Shaping a nanobody against a DUF7768 domain

A glycine sits partway along a helix of this bacterial DUF7768 domain-containing protein, leaving a gap in the surface right beside a bulky tyrosine. That helix and a second one make up most of the site our nanobody covers.

Target: MKPVYIAHPLRGNVDKNIESITAICEEIHEQGEVIPFSPIHAFGFVNPVGDQTLVMKYCLMLLLKAEELWVYGDWQQSEGCCIEVGYARSAGIPIKFMGGMMS

Starting nanobody: QVQLVESGGGLVQAGGSLRLSCAASGYTSSILLMGWFRQAPGKEREGVAAMLLGYDLTLYADSVKGRFTISRDKGKNTVYLQMDSLKPEDTATYYCAALVRSGGGSDYEQWGQGTQVTVSS

Co-folded model of the target and the binder:
Amino acid sequence: MKPVYIAHPLRGNVDKNIESITAICEEIHEQGEVIPFSPIHAFGFVNPVGDQTLVMKYCLMLLLKAEELWVYGDWQQSEGCCIEVGYARSAGIPIKFMGGMMS
Amino acid sequence: QVQLVESGGGLVQAGGSLRLSCAASGYTSSILLMGWFRQAPGKEREGVAAMLLGYDLTLYADSVKGRFTISRDKGKNTVYLQMDSLKPEDTATYYCAALVRSGGGSDYEQWGQGTQVTVSS
């Protein structure tokens, strides 16, 4: 069962974003085909307002351990998601864009 | 807009060193991530190294860790790839690429023309 990093926007409407990524991870868990890793849930103890330098470092180091990156939500408007996508490109980690529409 | 120009490629013997440069010009304040990719004939392009400019975080492909070093010169908007202990399998066209903040897409959008690196045995 392969580890998959689940990228989703957080900033903006934090509560709605957490509800969205939680529902997504619940569905992935119910299918039982991959190990979903959500940095939003893993680092939920960190205040989403303010300096995110260390949390971004955590996230990128853990992304390098995943076999795939799955990207959800309006990720192109999220600087964090864009950095994760670029980093995965540089690391050769396959990327799946699961629901965002390019406008 | 951002333009990227690579330089520093060439022919070198196995075990030798080369230093690639990628000079960025134009709207360089928008650059979030700069990376090096390479492509050998008949192979897919692969990531080599990248630097997240706002955080000075670096990454390397496993095949080059300990041999290649990415660095930058803030004053000149130039990123370097120091390649040491070169092997014949490092032979490829090397491309510099940039992810820019306001590009409308999240993928590497700006690419250089490439510079050839050839490592003879």
């Amino acid at each position: 069962m392969k580890p998959v990093y689940i990228a989703h926007p957080l900033r903006g409407n934090v509560d709605k974003n957490i509800e969205s990524i939680t529902a997504i991870c619940e569905e992935i868990h119910e299918q039982g085909e991959v190990i979903p890793f959500s940095p939003i849930h893993a680092f939920g103890f960190v205040n989403p307002v303010g300096d995110q330098t260390l949390v971004m470092k955590y996230c990128l180091m853990l992304l390098l351990k995943a076999e795939e990156l799955w990207v959800y939500g309006d990720w192109q408007q999220s600087e964090g998601c864009c950095i994760e996508v670029g980093y995965a490109r540089s690391a050769g980690i396959p990327i799946k864009f699961m629901g965002g529409m390019m406008s | 807009q951002v333009q990227l120009v690579e330089s520093g490629g060439g022919l070198v013997q196995a075990g030798g060193s080369l230093r690639l440069s990628c000079a960025a010009s134009g709207y360089t304040s928008s650059i979030l991530l700069m990376g090096w990719f390479r492509q050998a004939p008949g192979k897919e392009r692969e990531g080599v190294a990248a630097m997240l400019l706002g955080y000075d975080l670096t990454l390397y492909a496993d095949s080059v860790k300990g041999r290649f070093t990415i660095s930058r010169d803030k004053g000149k908007n130039t990123v370097y790839l120091q390649m040491d202990s070169l092997k014949p399998e490092d032979t490829a066209t090397y491309y510099c690429a940039a992810l820019v903040r306001s590009g409308g897409g999240s993928d590497y959008e700006q690419w250089g023309q490439g510079t050839q690196v050839t490592v003879s045995s």

All structures and binding outcomes here come from computation, with no experiment behind them. Residues are numbered sequentially along each chain, without an antibody numbering scheme.

At the outset, the nanobody's CDR1 lies against the target's E79 and that glycine and tyrosine, G86 and Y87. CDR2 reaches from Y87 to the second helix, around M56, while CDR3 meets E79, C82, R89 and S90. Every change is to the nanobody, and each variant is compared with the reference, the best design up to that point.

1. What does G104V do in CDR3? Predicted affinity is essentially unchanged. The glycine only brushes the target's Q76, and the valine only brushes Q77, so the added side chain seems to find little to hold. The reference stays.

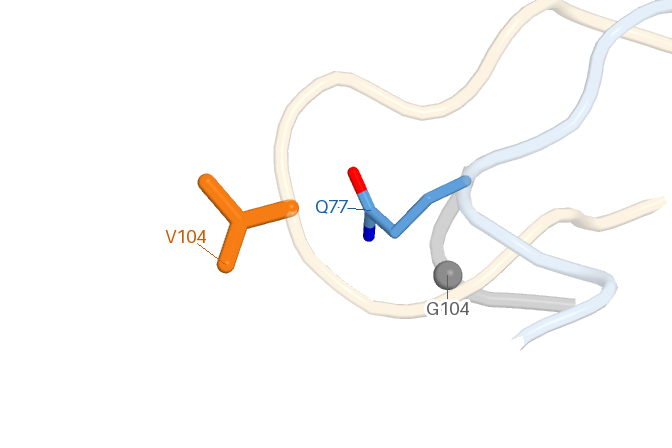
G104V near the target's Q77, with the old binder laid onto the new pose; in close-ups, old side chains are gray, new ones orange and target residues blue. Only one of the repeated predictions is pictured each time, with dashes for its possible hydrogen bonds; some don't hold up in repeat predictions, and the text doesn't count them.

2. How does L32Y fare in CDR1? It is much less likely to bind, by the model, and is dropped. The leucine rests against the target's E79, whereas the tyrosine variant cannot be placed reliably. The larger, stiffer ring may not fit beside the helix.

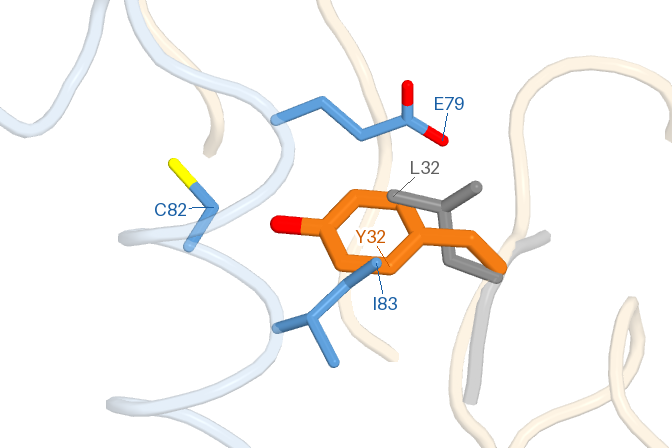
L32Y with the target's E79, C82 and I83.

3. What comes of L33I+L99F+D107A+E109F? Predicted affinity increases, and this variant becomes the reference. In CDR1, I33 keeps the leucine's contacts with the target's G86 and Y87. In CDR3, F99 settles against C82 and G86, which L99 only grazed. Two acidic residues without a lasting contact give way to nonpolar ones: A107 meets W75 and C82 and hydrogen-bonds to Q76 through its own backbone, while F109 lies against R89. The nanobody's R101 trades its salt bridge with E79 for contact with C82 and hydrogen bonds to the backbone of Q76 and Q77, and L32 leaves E79. More nonpolar coverage plausibly helps, but this variant cannot apportion the credit.

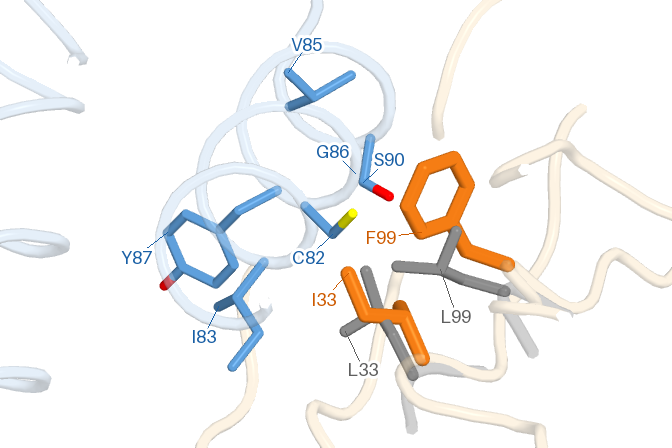
L33I and L99F with the target's C82, I83, V85, G86, Y87 and S90.

4. What if F99L alone restores the original leucine? This is expected to reduce affinity sharply, so F99 stays. The phenylalanine covers the target's C82 and G86; without it, no dependable complex emerges. A flat ring probably suits the gap over the glycine. The starting design does dock with leucine here, so the size of the penalty appears to depend on the accompanying changes.

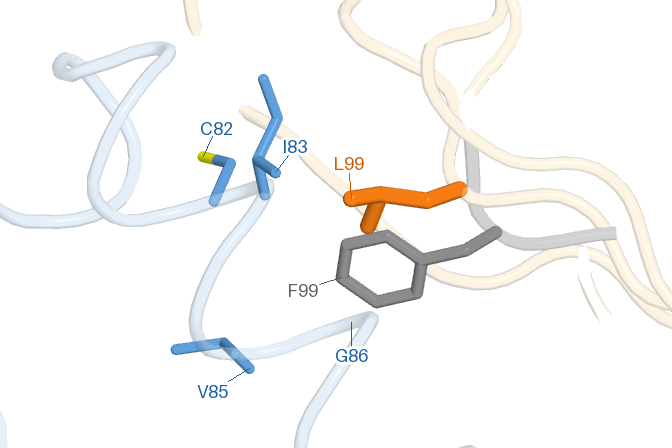
F99L with the target's C82, I83, V85 and G86.

5. Where does L52V in CDR2 lead? Predicted affinity increases greatly, giving a new reference. The leucine touches the target's I83, while the shorter valine touches both I83 and Y87. Elsewhere, the nanobody's L32 gains E79 and I83 and its L59 gains L64, although L57 loses L60. A compact side chain may let the surrounding loops sit more snugly.

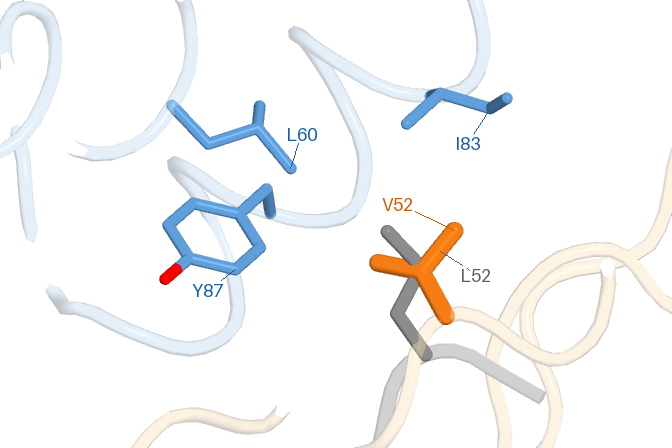
L52V with the target's L60, I83 and Y87.

6. What is the effect of I33L+V52A+Y55G+F109T? The variant is far less likely to bind, by the model, and is set aside. In the reference, I33 and V52 cover the target's I83, G86 and Y87 between them, Y55 meets T53 and M56, and F109 meets R89. The variant has no trustworthy placement. Three changes remove nonpolar bulk, a plausible cause, though none can be singled out.

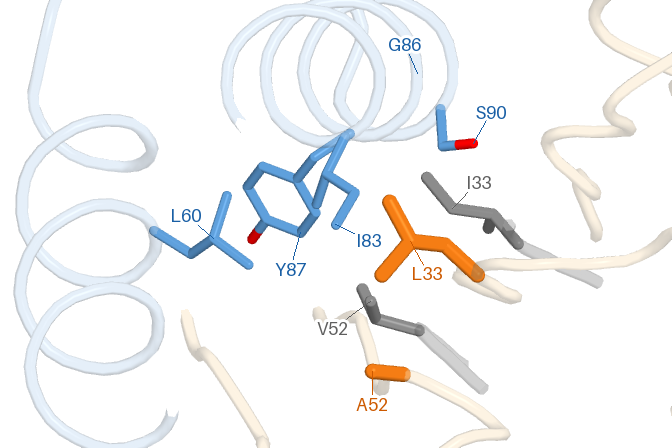
I33L and V52A with the target's L60, I83, G86, Y87 and S90.

7. How about Y55H in CDR2? Predicted affinity decreases steeply, and the tyrosine is kept. It lies against the target's T53 and M56, whereas histidine makes no lasting contact and the nanobody moves to a different position. The smaller, more polar ring may be a poor partner for the methionine.

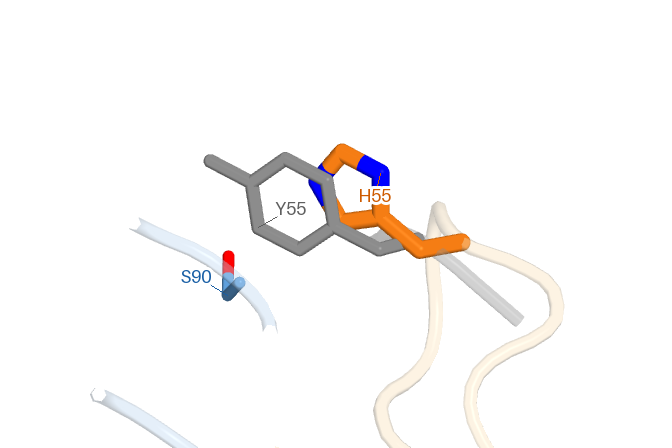
Y55H and the target's S90, with the old binder laid onto the new pose.

8. What happens with G105Y in CDR3? The model sees no real difference, and the reference stands. Glycine and tyrosine alike only skim the target's Q76 and Q77, suggesting that the ring stays mostly in solvent. The nanobody's R101 picks up contact with E79, to no evident benefit.

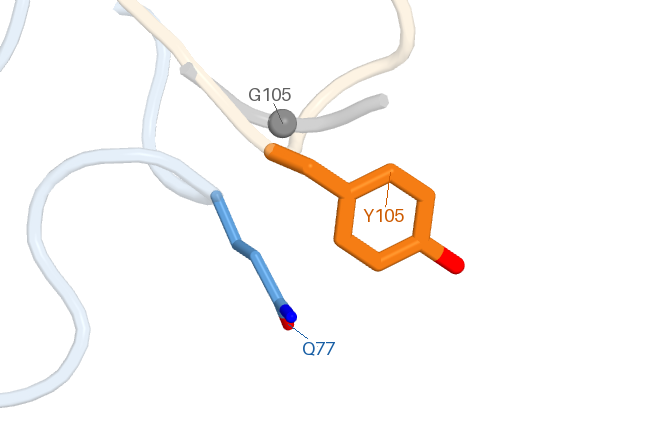
G105Y near the target's Q77.

9. What does L59G do at the far end of CDR2? It is expected to reduce affinity greatly and is not kept. The leucine nestles among the target's L64, Y87, S90 and A91, a largely nonpolar patch that glycine can hardly reach. The nanobody's L32 also loses E79 and C82, and L57 loses K57. Its framework gains contacts, F37 with R89 and backbone hydrogen bonds from V48 and A49 to S90, but these apparently cannot make up for the vacated patch.

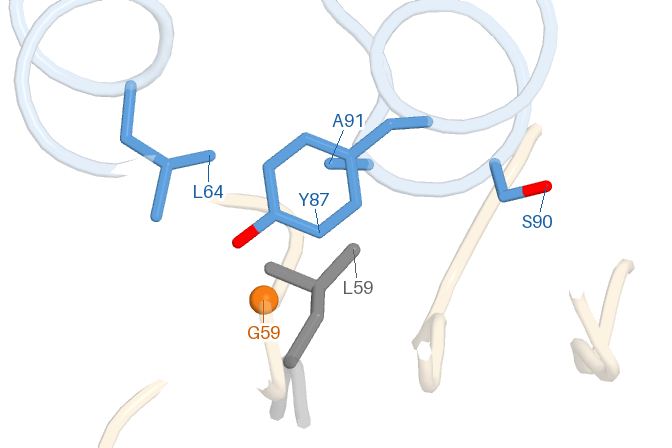
L59G with the target's L64, Y87, S90 and A91.

10. How does V52I+L57A+L59I+R101Q compare? Predicted affinity decreases markedly, so the reference holds. I52 touches the target's L60 instead of I83 and Y87. A57 gives up the leucine's hold on M56 and K57, and I59 keeps L64, Y87 and A91 but misses S90. Q101 retains none of the arginine's contacts with Q76, Q77 and C82, while F109 gains G86. With so much rearranged, the loss cannot be pinned on one change.

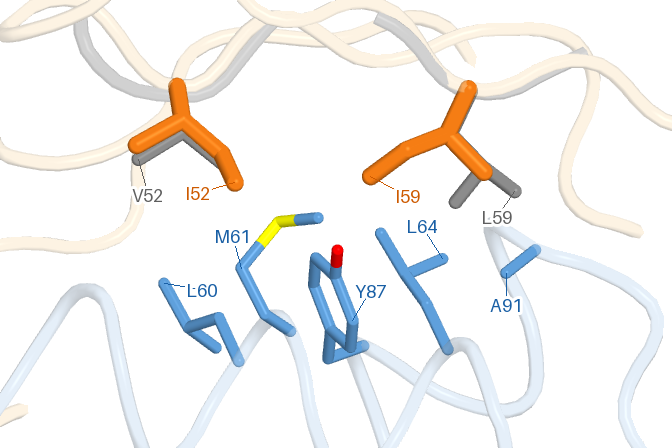
L59I and V52I with the target's L60, M61, L64, Y87 and A91, the old binder laid onto the new pose.

11. What about S106T in CDR3? Predicted affinity stays level, and the serine remains. Either residue makes only glancing contact with the target's Q76, so the extra methyl group seems to have nothing to fill.

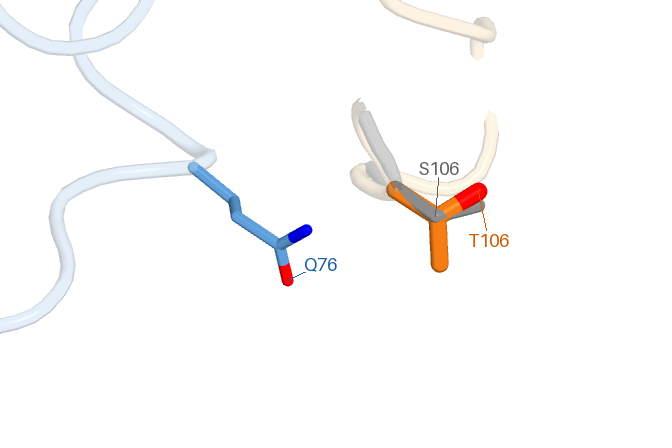
S106T near the target's Q76.

12. What follows from V52Y+Y55E+F99L+G105L? This variant is much less likely to bind, by the model, and is discarded. No reliable complex forms to show what replaces the contacts of V52 with the target's I83 and Y87, Y55 with T53 and M56, or F99 with C82, V85 and G86. G105 had little contact to lose. F99L is harmful alone in variant 4, and crowding at 52 or charge at 55 could add to that.

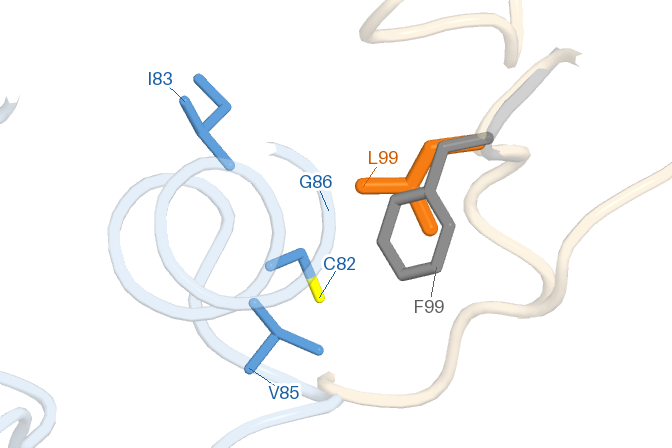
F99L with the target's C82, I83, V85 and G86, the variant laid onto the earlier design's pose.

13. How does Y55R perform? It is expected to reduce affinity substantially, and Y55 stays. Arginine keeps the tyrosine's contacts with the target's T53 and M56, adding a hydrogen bond to T53 and a salt bridge with D51. The contacts therefore do not explain the result. Together with the histidine variant, it suggests that a large aromatic face matters more here than extra polar bonds.

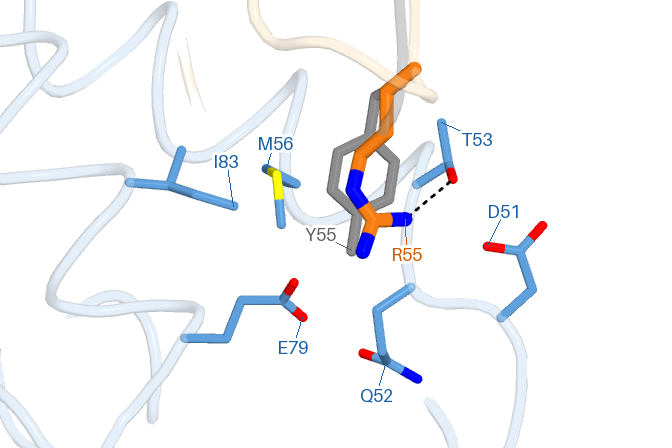
Y55R with the target's D51, Q52, T53, M56, E79 and I83.

14. What results from L32K+I33N+F99Y+G105M? Predicted affinity decreases drastically, and the variant is dropped. In the reference, L32, I33 and F99 line the target's helix from E79 to Y87, with G105 at the fringe. The variant cannot be docked with any certainty. Bringing a charge, an amide and a hydroxyl to a mostly nonpolar surface is probably costly, though their shares are unknown.

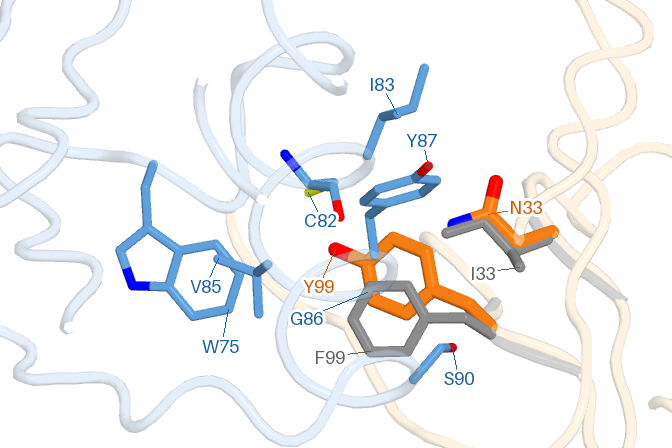
F99Y and I33N with the target's W75, C82, I83, V85, G86, Y87 and S90, the variant laid onto the earlier design's pose.

15. What does R101Q do by itself? It is expected to enhance affinity and becomes the reference. Glutamine keeps the arginine's hydrogen bond to the target's Q76 backbone and its contact with C82, while letting go of Q77. The contacts alone don't account for the gain; perhaps a shorter, neutral side chain is easier to bury. The loss in variant 10 thus likely comes from the other changes or their combination.

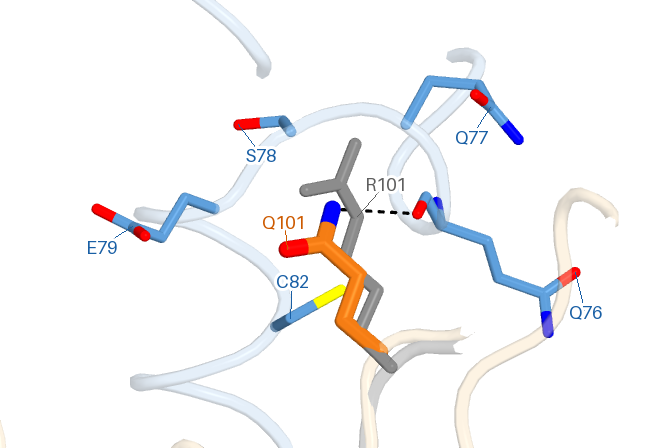
R101Q with the target's Q76, Q77, S78, E79 and C82.

16. What does F99Y do by itself? The variant is less likely to bind, by the model, so phenylalanine stays. Tyrosine still covers the target's C82 and G86 but loses V85, and the nanobody's I33 loses I83. The hydroxyl may nudge the ring out of its best position.

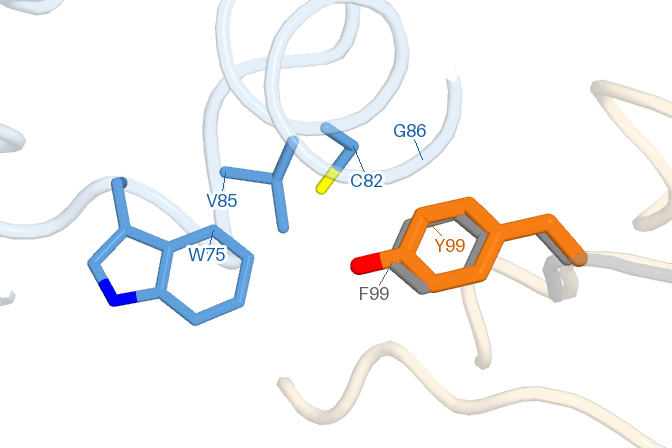
F99Y with the target's W75, C82, V85 and G86.

The best design is variant 15, which carries L33I+L52V+L99F+R101Q+D107A+E109F and is much more likely to bind than the starting nanobody, by the model.

Final nanobody: QVQLVESGGGLVQAGGSLRLSCAASGYTSSILIMGWFRQAPGKEREGVAAMVLGYDLTLYADSVKGRFTISRDKGKNTVYLQMDSLKPEDTATYYCAAFVQSGGGSAYFQWGQGTQVTVSS

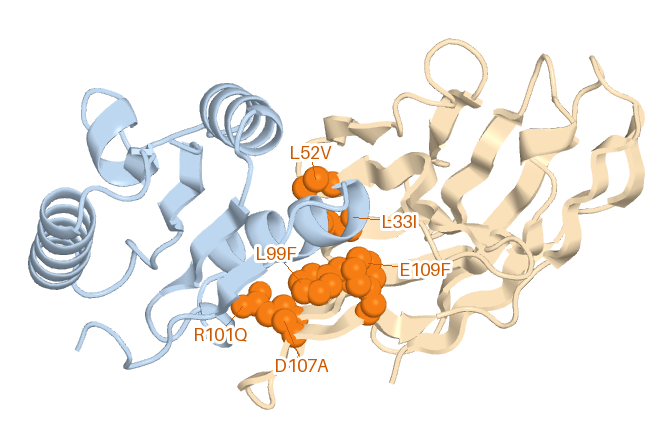
The final complex, with the target in pale blue, the nanobody in pale orange and side chains that differ from the start as orange spheres.

The predictions favor a binder that covers the target's helix from C82 to A91 with well-fitted nonpolar side chains: phenylalanine at nanobody position 99 over C82, V85 and G86, compact valine at 52 against I83 and Y87, and leucines at 32 beside I83 and at 59 between L64 and Y87. At the edges, they prefer tyrosine at 55 against T53 and M56, and neutral glutamine at 101 bonding to the Q76 backbone. I33, A107 and F109 also contribute contacts, at G86, W75 and R89 respectively, but their individual worth is untested.

The changes tried at 104 to 106 make little predicted difference. The model argues against tyrosine at 32, emptying position 59, histidine or arginine at 55, and leucine or tyrosine at 99. Above all, it favors keeping the nonpolar fit intact, even when a change offers new hydrogen bonds or a salt bridge.